Redesigning a minibinder against a FAS1-like dehydratase domain

The target was a FAS1-like dehydratase domain-containing protein from Frankiaceae.

Target sequence: MTVTDLIGTELPAATVVVERGAVAAFAAAVTDTSPVYRRADAAAAAGFDAIPAPPTFTFAARLIGAFEDLQPEQPAGALDVAEVIAELRKDGGLILHAEQEFTYHRPVLAGSTVHVNGRVEDVRVTTNSRGKQLTFVSIRTDTRDEAGELLVTEVMTLLHRA

Starting minibinder sequence: GRRGRLTLRVELYEDAPNRIRFVAELEDDDDAADFARRQAARLERLAEFLRRFGIDPDDPFGAFSALFLALGIPPSDRILAALR

A model of the two together, with the target as the first chain:
């Protein structure tokens, strides 16, 4: 298998409950002191229907609220990020989280349940000036609400250096 | 001899206020993982949070993930305003 065979690989689907306690805990973990992530009255004053999630929350959403009982059947051949990383470094080398891009379409609100789907979108291979192979893997993830509306799009770029 | 430099940046777009891109640039990647690991360790609450859910912040991937998660603070008000 060549590394470009990863293109099109689906990540496991996730169903994630967005709870305000988890939102507040995440804001504390990243040291964001804004009251909009903690108090419903502050969120309402800021124009939101409920407490919104901080900008990078959806990257960690599976960790925070993806309870086992909620998860759908998974796509055949799905690989999670850890499994993609394991495939890339099966013969050694270094893995880095080189890029993370977010596009925000609608707020992720506490009290909602969201659905997360992802796939490997691209693989690019190059060589650095010292002759080491570099492989860039781009993984696209879409987070949608229960009505199917797109909330957040993310693109993660992994770098493997042989 | 070695020149070990890692640059971490947040790209914001004047014509797309709803978009953020976090980038790590490596000019010498032999020391990048150690640098990222040291910077992520300064975010102790985030490190504890990540470990609880199976991301190892002592691993180079986990360390960079922790840094990217924390970089979201500066654009927070911008993104909230774009979504109102």
């Amino acid at each position: 298998m060549t590394v470009t065979d990863l293109i099109g690989t689906e990540l496991p689907a996730a169903t994630v409950v967005v709870e305000r306690g988890a939102v507040a805990a995440f804001a504390a973990a990243v040291t964001d002191t804004s009251p909009v992530y903690r108090r419903a009255d502050a969120a309402a004053a800021a124009g939101f229907d409920a407490i919104p999630a901080p900008p990078t929350f959806t990257f960690a959403a599976r960790l925070i609220g993806a309870f086992e009982d909620l998860q759908p059947e998974q796509p055949a051949g799905a690989l999670d990020v850890a499994e993609v990383i394991a495939e890339l470094r099966k013969d050694g080398g270094l893995i880095l989280h080189a890029e993370q891009e977010f596009t925000y379409h609608r707020p992720v609100l506490a009290g909602s349940t969201v659905h997360v789907n992802g796939r490997v979108e691209d693989v690019r291979v190059t060589t650095n000036s010292r002759g080491k192979q570099l492989t860039f893997v781009s993984i696209r993830t879409d987070t949608r609400d229960e009505a199917g509306e797109l909330l957040v799009t993310e693109v993660m770029t992994l770098l493997h250096r042989a | 001899g070695r020149r070990g430099r890692l640059t971490l940046r947040v790209e914001l777009y004047e014509d797309a206020p709803n978009r953020i891109r976090f980038v790590a640039e490596l000019e010498d990647d032999d020391d990048a993982a150690d640098f990222a690991r040291r910077q992520a360790a300064r975010l102790e609450r985030l490190a504890e949070f990540l470990r609880r859910f199976g991301i190892d912040p002592d691993d180079p991937f986990g360390a960079f993930s922790a840094l990217f998660l924390a970089l979201g603070i500066p654009p927070s008000d911008r993104i909230l305003a774009a979504l109102r």

Nothing was measured in a lab: every structure and every effect here was a computational prediction.

We began with I73R+I79V, both in the binder's third helix. Ile73 lay against target Val30, Thr31 and Asp32, and Ile79 against target Tyr104. Predicted binding was enhanced, and the pair became our reference, the design to build on. Arg73 hydrogen-bonded to the backbone of target Thr31, while Val79 touched target Pro55 as well as Tyr104. A positive side chain plausibly suited the neighbouring Asp32, though either substitution could have been responsible.

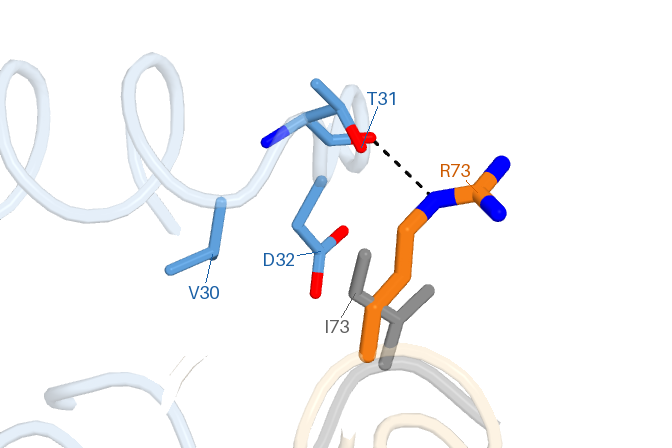
I73R beside target Val30, Thr31 and Asp32, with the old side chain gray, the new one orange and target residues blue. These views use one predicted model apiece and draw its polar contacts as dashes; the text goes by what most predictions agree on, which may be fewer bonds.

Round two brought I20H+F61M. Ile20, in the binder's second strand, paired its backbone with target Phe102 and touched Tyr104. Phe61, in the third helix, nestled among target Ile85, Ile95, His97, Met156 and Leu158. Swapping these in left a weaker predicted binder, so the reference stayed. His20 kept the pairing and added a hydrogen bond to target Tyr104, but Met61 found no lasting contact. Vacating that largely hydrophobic pocket seemed the likelier cost.

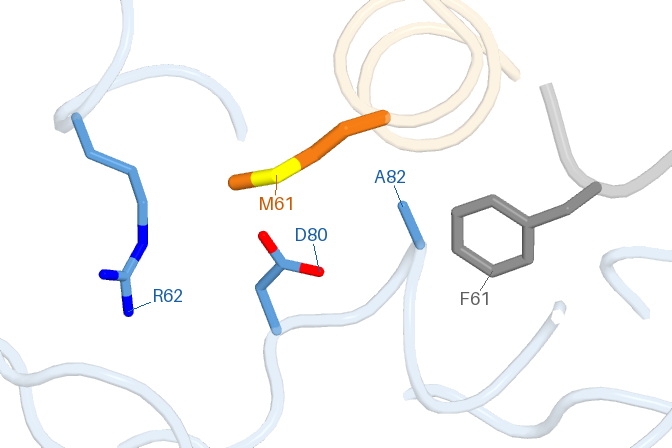
F61M, with target Arg62, Asp80 and Ala82.

Next came V23T+F61R, changing the same phenylalanine along with strand residue Val23, which rested on target Glu99. Swapped into the reference, the pair severely impaired modelled binding and was dropped. The binder could not be placed reliably, so there were no contacts to read. A charge in the hydrophobic pocket was the natural suspect, though it was not tested alone.

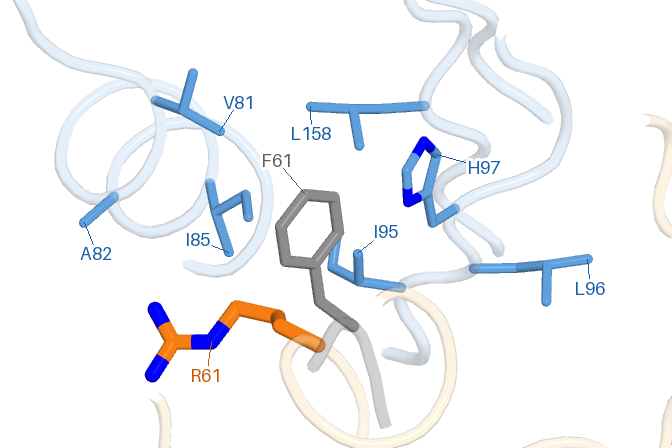
F61R, with target residues including Ile85, Ile95, His97 and Leu158.

Round four made one substitution, F68V, where the third helix's Phe68 lay along the target strand from His97 to Gln100. Following it, the target was predicted to be bound far worse than by the reference. Val68 made no steady contact, and binder Asp30 lost its salt bridge to target Arg161. Valine was probably too short to reach the strand.

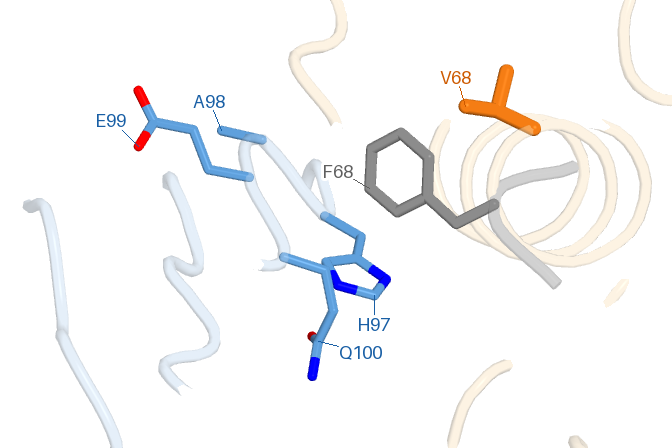
F68V beside target His97, Ala98, Glu99 and Gln100.

Then we had R73G+S76P. Binder Arg73 held the backbone of target Thr31, while Ser76, on the same helix, hydrogen-bonded to target Asp32 and Tyr37 and touched Pro55. Against the reference, this pair was computed to be weaker. Gly73 only grazed target Thr56, and Pro76 had no stable partner. Neither offers a side-chain hydrogen bond, which may explain the decline.

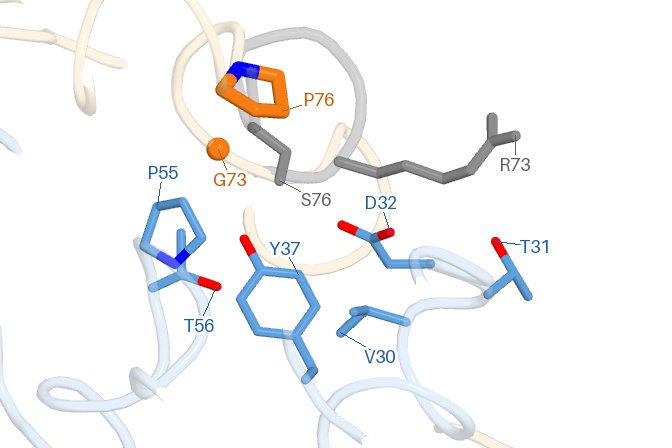
R73G+S76P, with target residues including Thr31, Asp32, Tyr37 and Thr56.

Round six examined P60I+F68I in the third helix. Pro60 touched target Leu94, and Phe68 still covered target His97 through Gln100. Predicted binding was enhanced, and both were carried forward. Ile60 reached target Leu96 as well as Leu94, and Ile68 kept hold of target His97, Glu99 and Gln100. Isoleucine apparently had the reach that valine lacked, but the gain could equally have come from the broader hydrophobic contact at position 60.

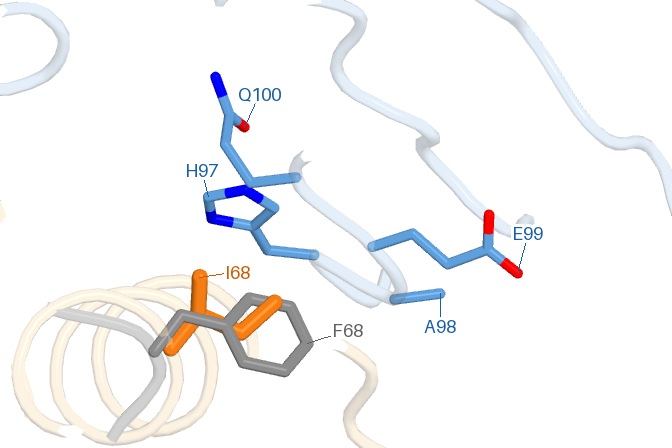
F68I beside target His97, Ala98, Glu99 and Gln100.

With Y13N+V23D we moved to a pair of target glutamates. The binder's loop residue Tyr13 now hydrogen-bonded to target Glu101, and Val23 leaned on target Glu99. Swapping these in left a far weaker predicted binder. Asn13 lost the contact, and Asp23 put a negative charge beside Glu99. Repulsion and the missing hydrogen bond could both have contributed.

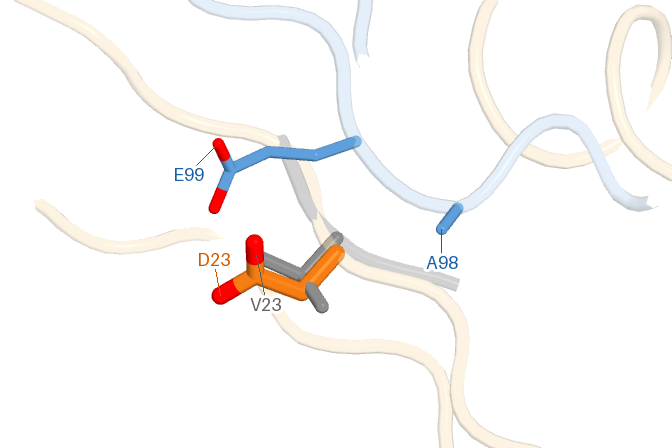
V23D beside target Ala98 and Glu99.

Round eight tried P74R, at a third-helix position with no regular target contact. Introduced into the reference, it boosted modelled binding and was kept. Arg74 made no steady contact either. Its neighbour Arg73 gained a hydrogen bond to target Thr31, while binder Phe49 and Phe53 lost some packing. Removing proline may have relaxed the helix, but the contacts did not clearly explain the gain.

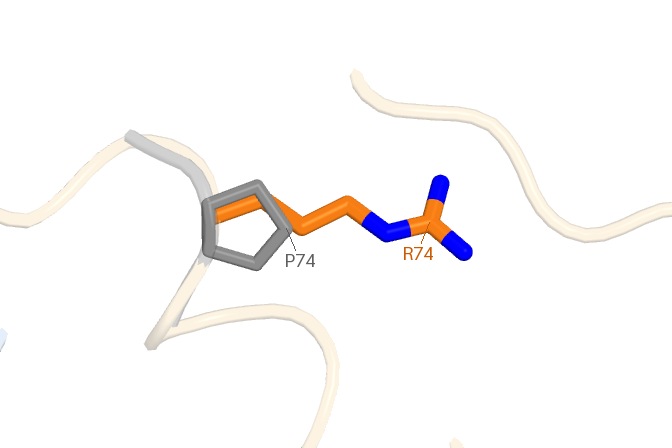
P74R, with no target residue close enough to be drawn.

Next was R21Y+V79E. On the binder's strand, Arg21 formed a salt bridge with target Glu99 and touched Glu101; on its helix, Val79 sat against target Pro55 and Tyr104. Following these substitutions, the target was expected to be bound far worse than by the reference. No trustworthy arrangement of the complex emerged. Removing a salt bridge and pushing a charge against two rings were both plausible causes.

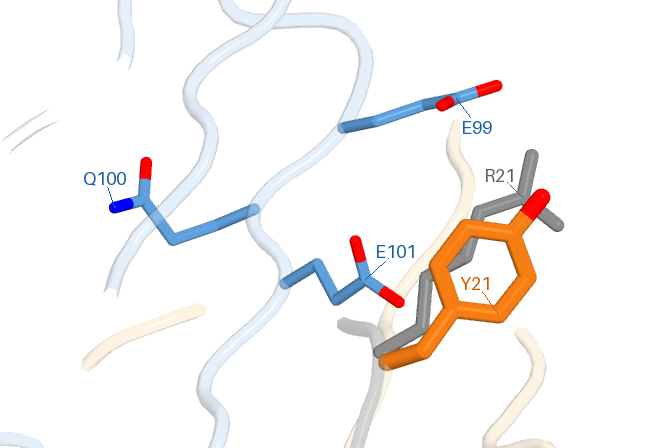
R21Y beside target Glu99, Gln100 and Glu101.

Round ten enlarged two side chains with V23L+L83F. Val23 touched target Glu99, and Leu83, near the binder's end, met target Phe48, Tyr104, Arg106 and Pro107. Compared with the reference, predicted binding was weaker. Both replacements kept those partners, and Phe83 added target His105, but binder Ser65 and Arg84 lost contact with target Phe59 and Ala46, respectively. The extra bulk may have shifted the fit.

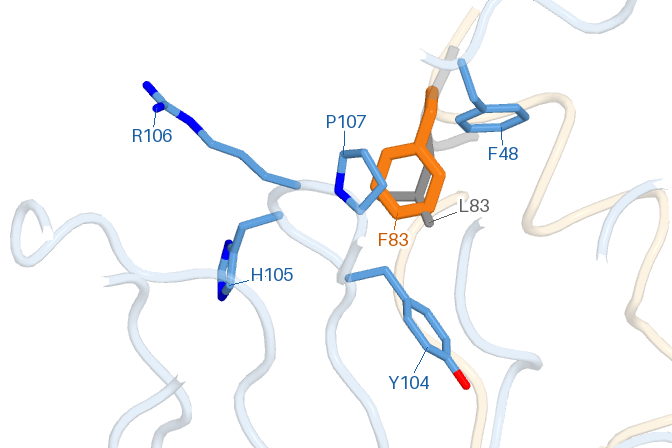
L83F among target Phe48, Tyr104, His105, Arg106 and Pro107.

We then examined R45E+L50F in the binder's second helix. Arg45 lay on target Ala28 and Ala29, while Leu50 just brushed target Leu63. Computed binding was greatly diminished. Phe50 settled against target Ala60 and Leu63, but Glu45 scarcely reached the alanines, and binder Tyr13 and Arg19 lost contacts with target Glu101. The reversed charge or the larger ring may have unsettled the wider interface.

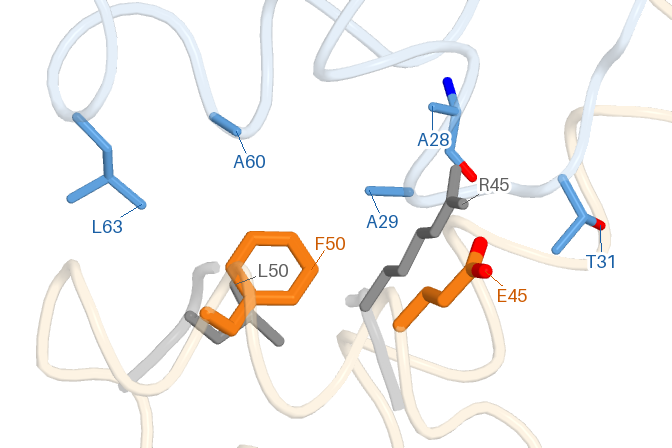
R45E+L50F, with target Ala28, Ala29, Thr31, Ala60 and Leu63.

Round twelve took S76P on its own, replacing the serine that bonded to target Asp32 and Tyr37. Swapping it in left a weaker predicted binder. Pro76 again had no steady partner, and binder Val79 and Leu80 slipped off target Tyr104 and Tyr37, respectively. This isolated a cost at position 76, probably from the lost hydroxyl, proline's constraint on the helix, or both.

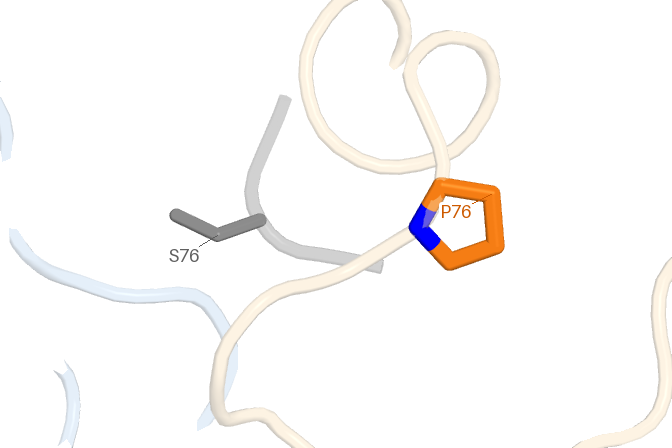
S76P, with no target residue close enough to be drawn.

I68F+V79I then restored two starting residues. Ile68 was touching target His97 and Glu99, and Val79 target Pro55 and Tyr104. Placed in the reference, the pair sharply impaired modelled binding. Phe68 spread across target His97 to Gln100 and Ile79 kept valine's partners, so local contacts did not explain the drop. Distant losses, including binder Tyr13's bond to target Glu101, suggested that the larger side chains altered how the binder sat.

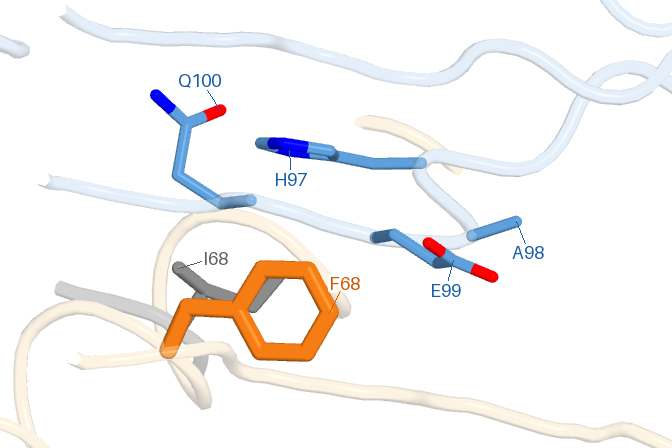
I68F beside target His97, Ala98, Glu99 and Gln100.

Round fourteen was F53M, where the second helix's Phe53 rested on target Leu63. Following it, the target was predicted to be bound about as well as by the reference, which stayed in place. Met53 touched the same leucine, suggesting that a flexible hydrophobic chain could stand in for the ring.

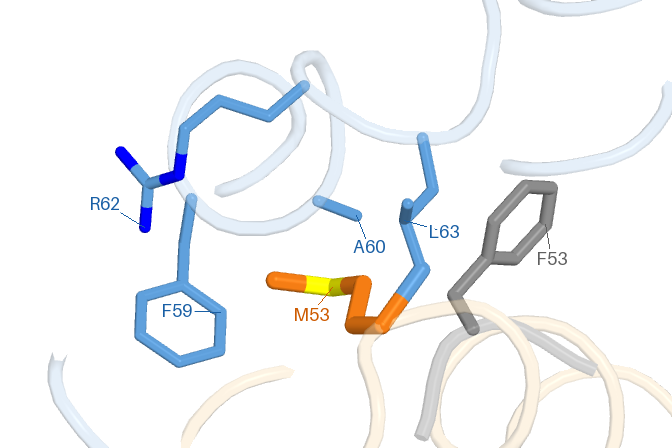
F53M, with target Phe59, Ala60, Arg62 and Leu63.

Next came L26F+L80Y. Strand residue Leu26 made a backbone hydrogen bond to target Arg161, and helix residue Leu80 sat among target Val36, Tyr37, Phe48 and Pro52. Against the reference, this pair was computed to be far weaker. Phe26 met target Leu96 and Leu159, and Tyr80 bonded to the backbone of target Ala53, but binder Tyr13, Ile68 and Leu69 all lost contacts. The rings may have gained their partners at the expense of the overall fit.

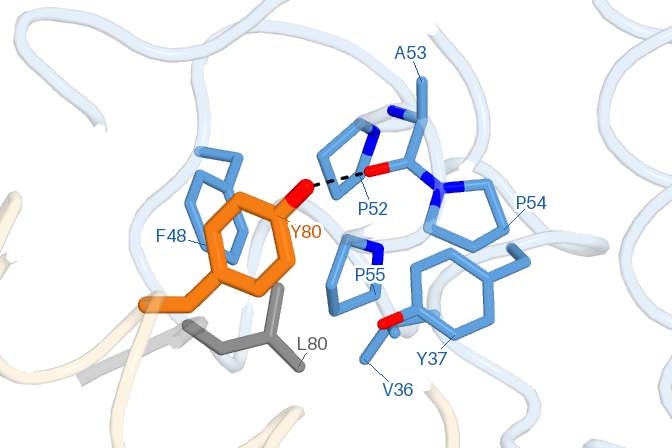
L80Y, with target residues including Val36, Tyr37, Phe48, Pro52 and Ala53.

Round sixteen examined N18E, in a binder loop where Asn18 hydrogen-bonded to the backbone of target Tyr104 through both main chain and side chain. Predicted binding was essentially unaffected, and the reference stood. Glu18 retained only the main-chain bond, which was probably the one that mattered.

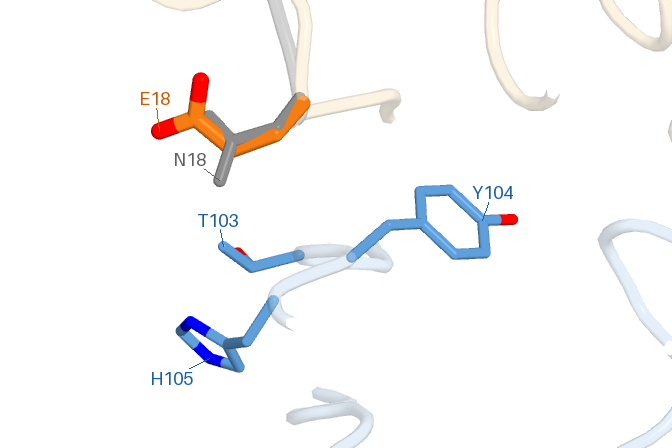
N18E beside target Thr103, Tyr104 and His105.

Round seventeen tried G62A, at a third-helix glycine with no persistent target contact. Swapping it in gave a stronger predicted binder, and it was kept. Ala62 had no steady contact either, but binder Leu46 gained a backbone hydrogen bond with target Ala29, and binder Phe49 reached target Ala25 and Phe26, while Ile60 let go of target Leu96. Alanine favors helices more than glycine does, so the benefit was plausibly indirect.

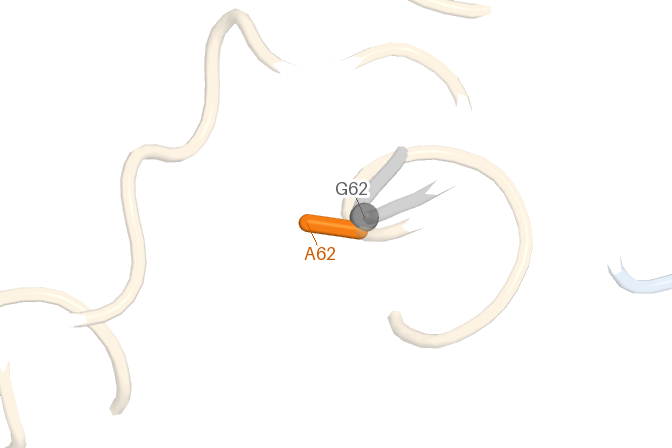
G62A, with no target residue close enough to be drawn.

That made P60I+G62A+F68I+I73R+P74R+I79V the best design overall, with a confidently modelled interface and far better predicted binding than the start.

Final sequence: GRRGRLTLRVELYEDAPNRIRFVAELEDDDDAADFARRQAARLERLAEFLRRFGIDPDDIFAAFSALILALGRRPSDRVLAALR

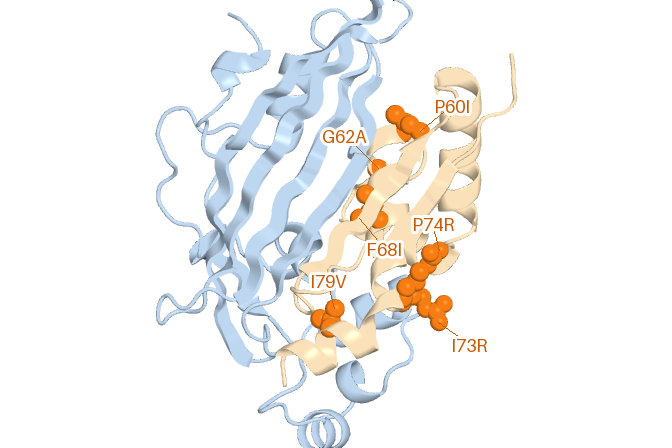
The whole final complex, with the target pale blue, the binder pale orange and side chains that differ from the start as orange spheres.

So what did this target want? The predictions favored a binder whose residues 18 to 24 paired, backbone to backbone, with target Ala98 to Tyr104, while Arg21 and Tyr13 served target Glu99 and Glu101. Along the binder's third helix, they favored aromatic Phe61 in the hydrophobic pocket, medium-sized aliphatic side chains at 60, 68, 79, 80 and 83, and hydrogen-bonding Arg73 and Ser76 near target Thr31, Asp32 and Tyr37. Helix-friendly residues at 62 and 74 helped without steady contact, and position 53 accepted phenylalanine or methionine.

The predictions argued against valine at binder position 68 and proline at 76. Less certainly, because those substitutions came in pairs, they disfavored charges at 61 and 79, an acid beside target Glu99, and aromatic rings at 50, 80 and 83, where new local contacts came with losses elsewhere.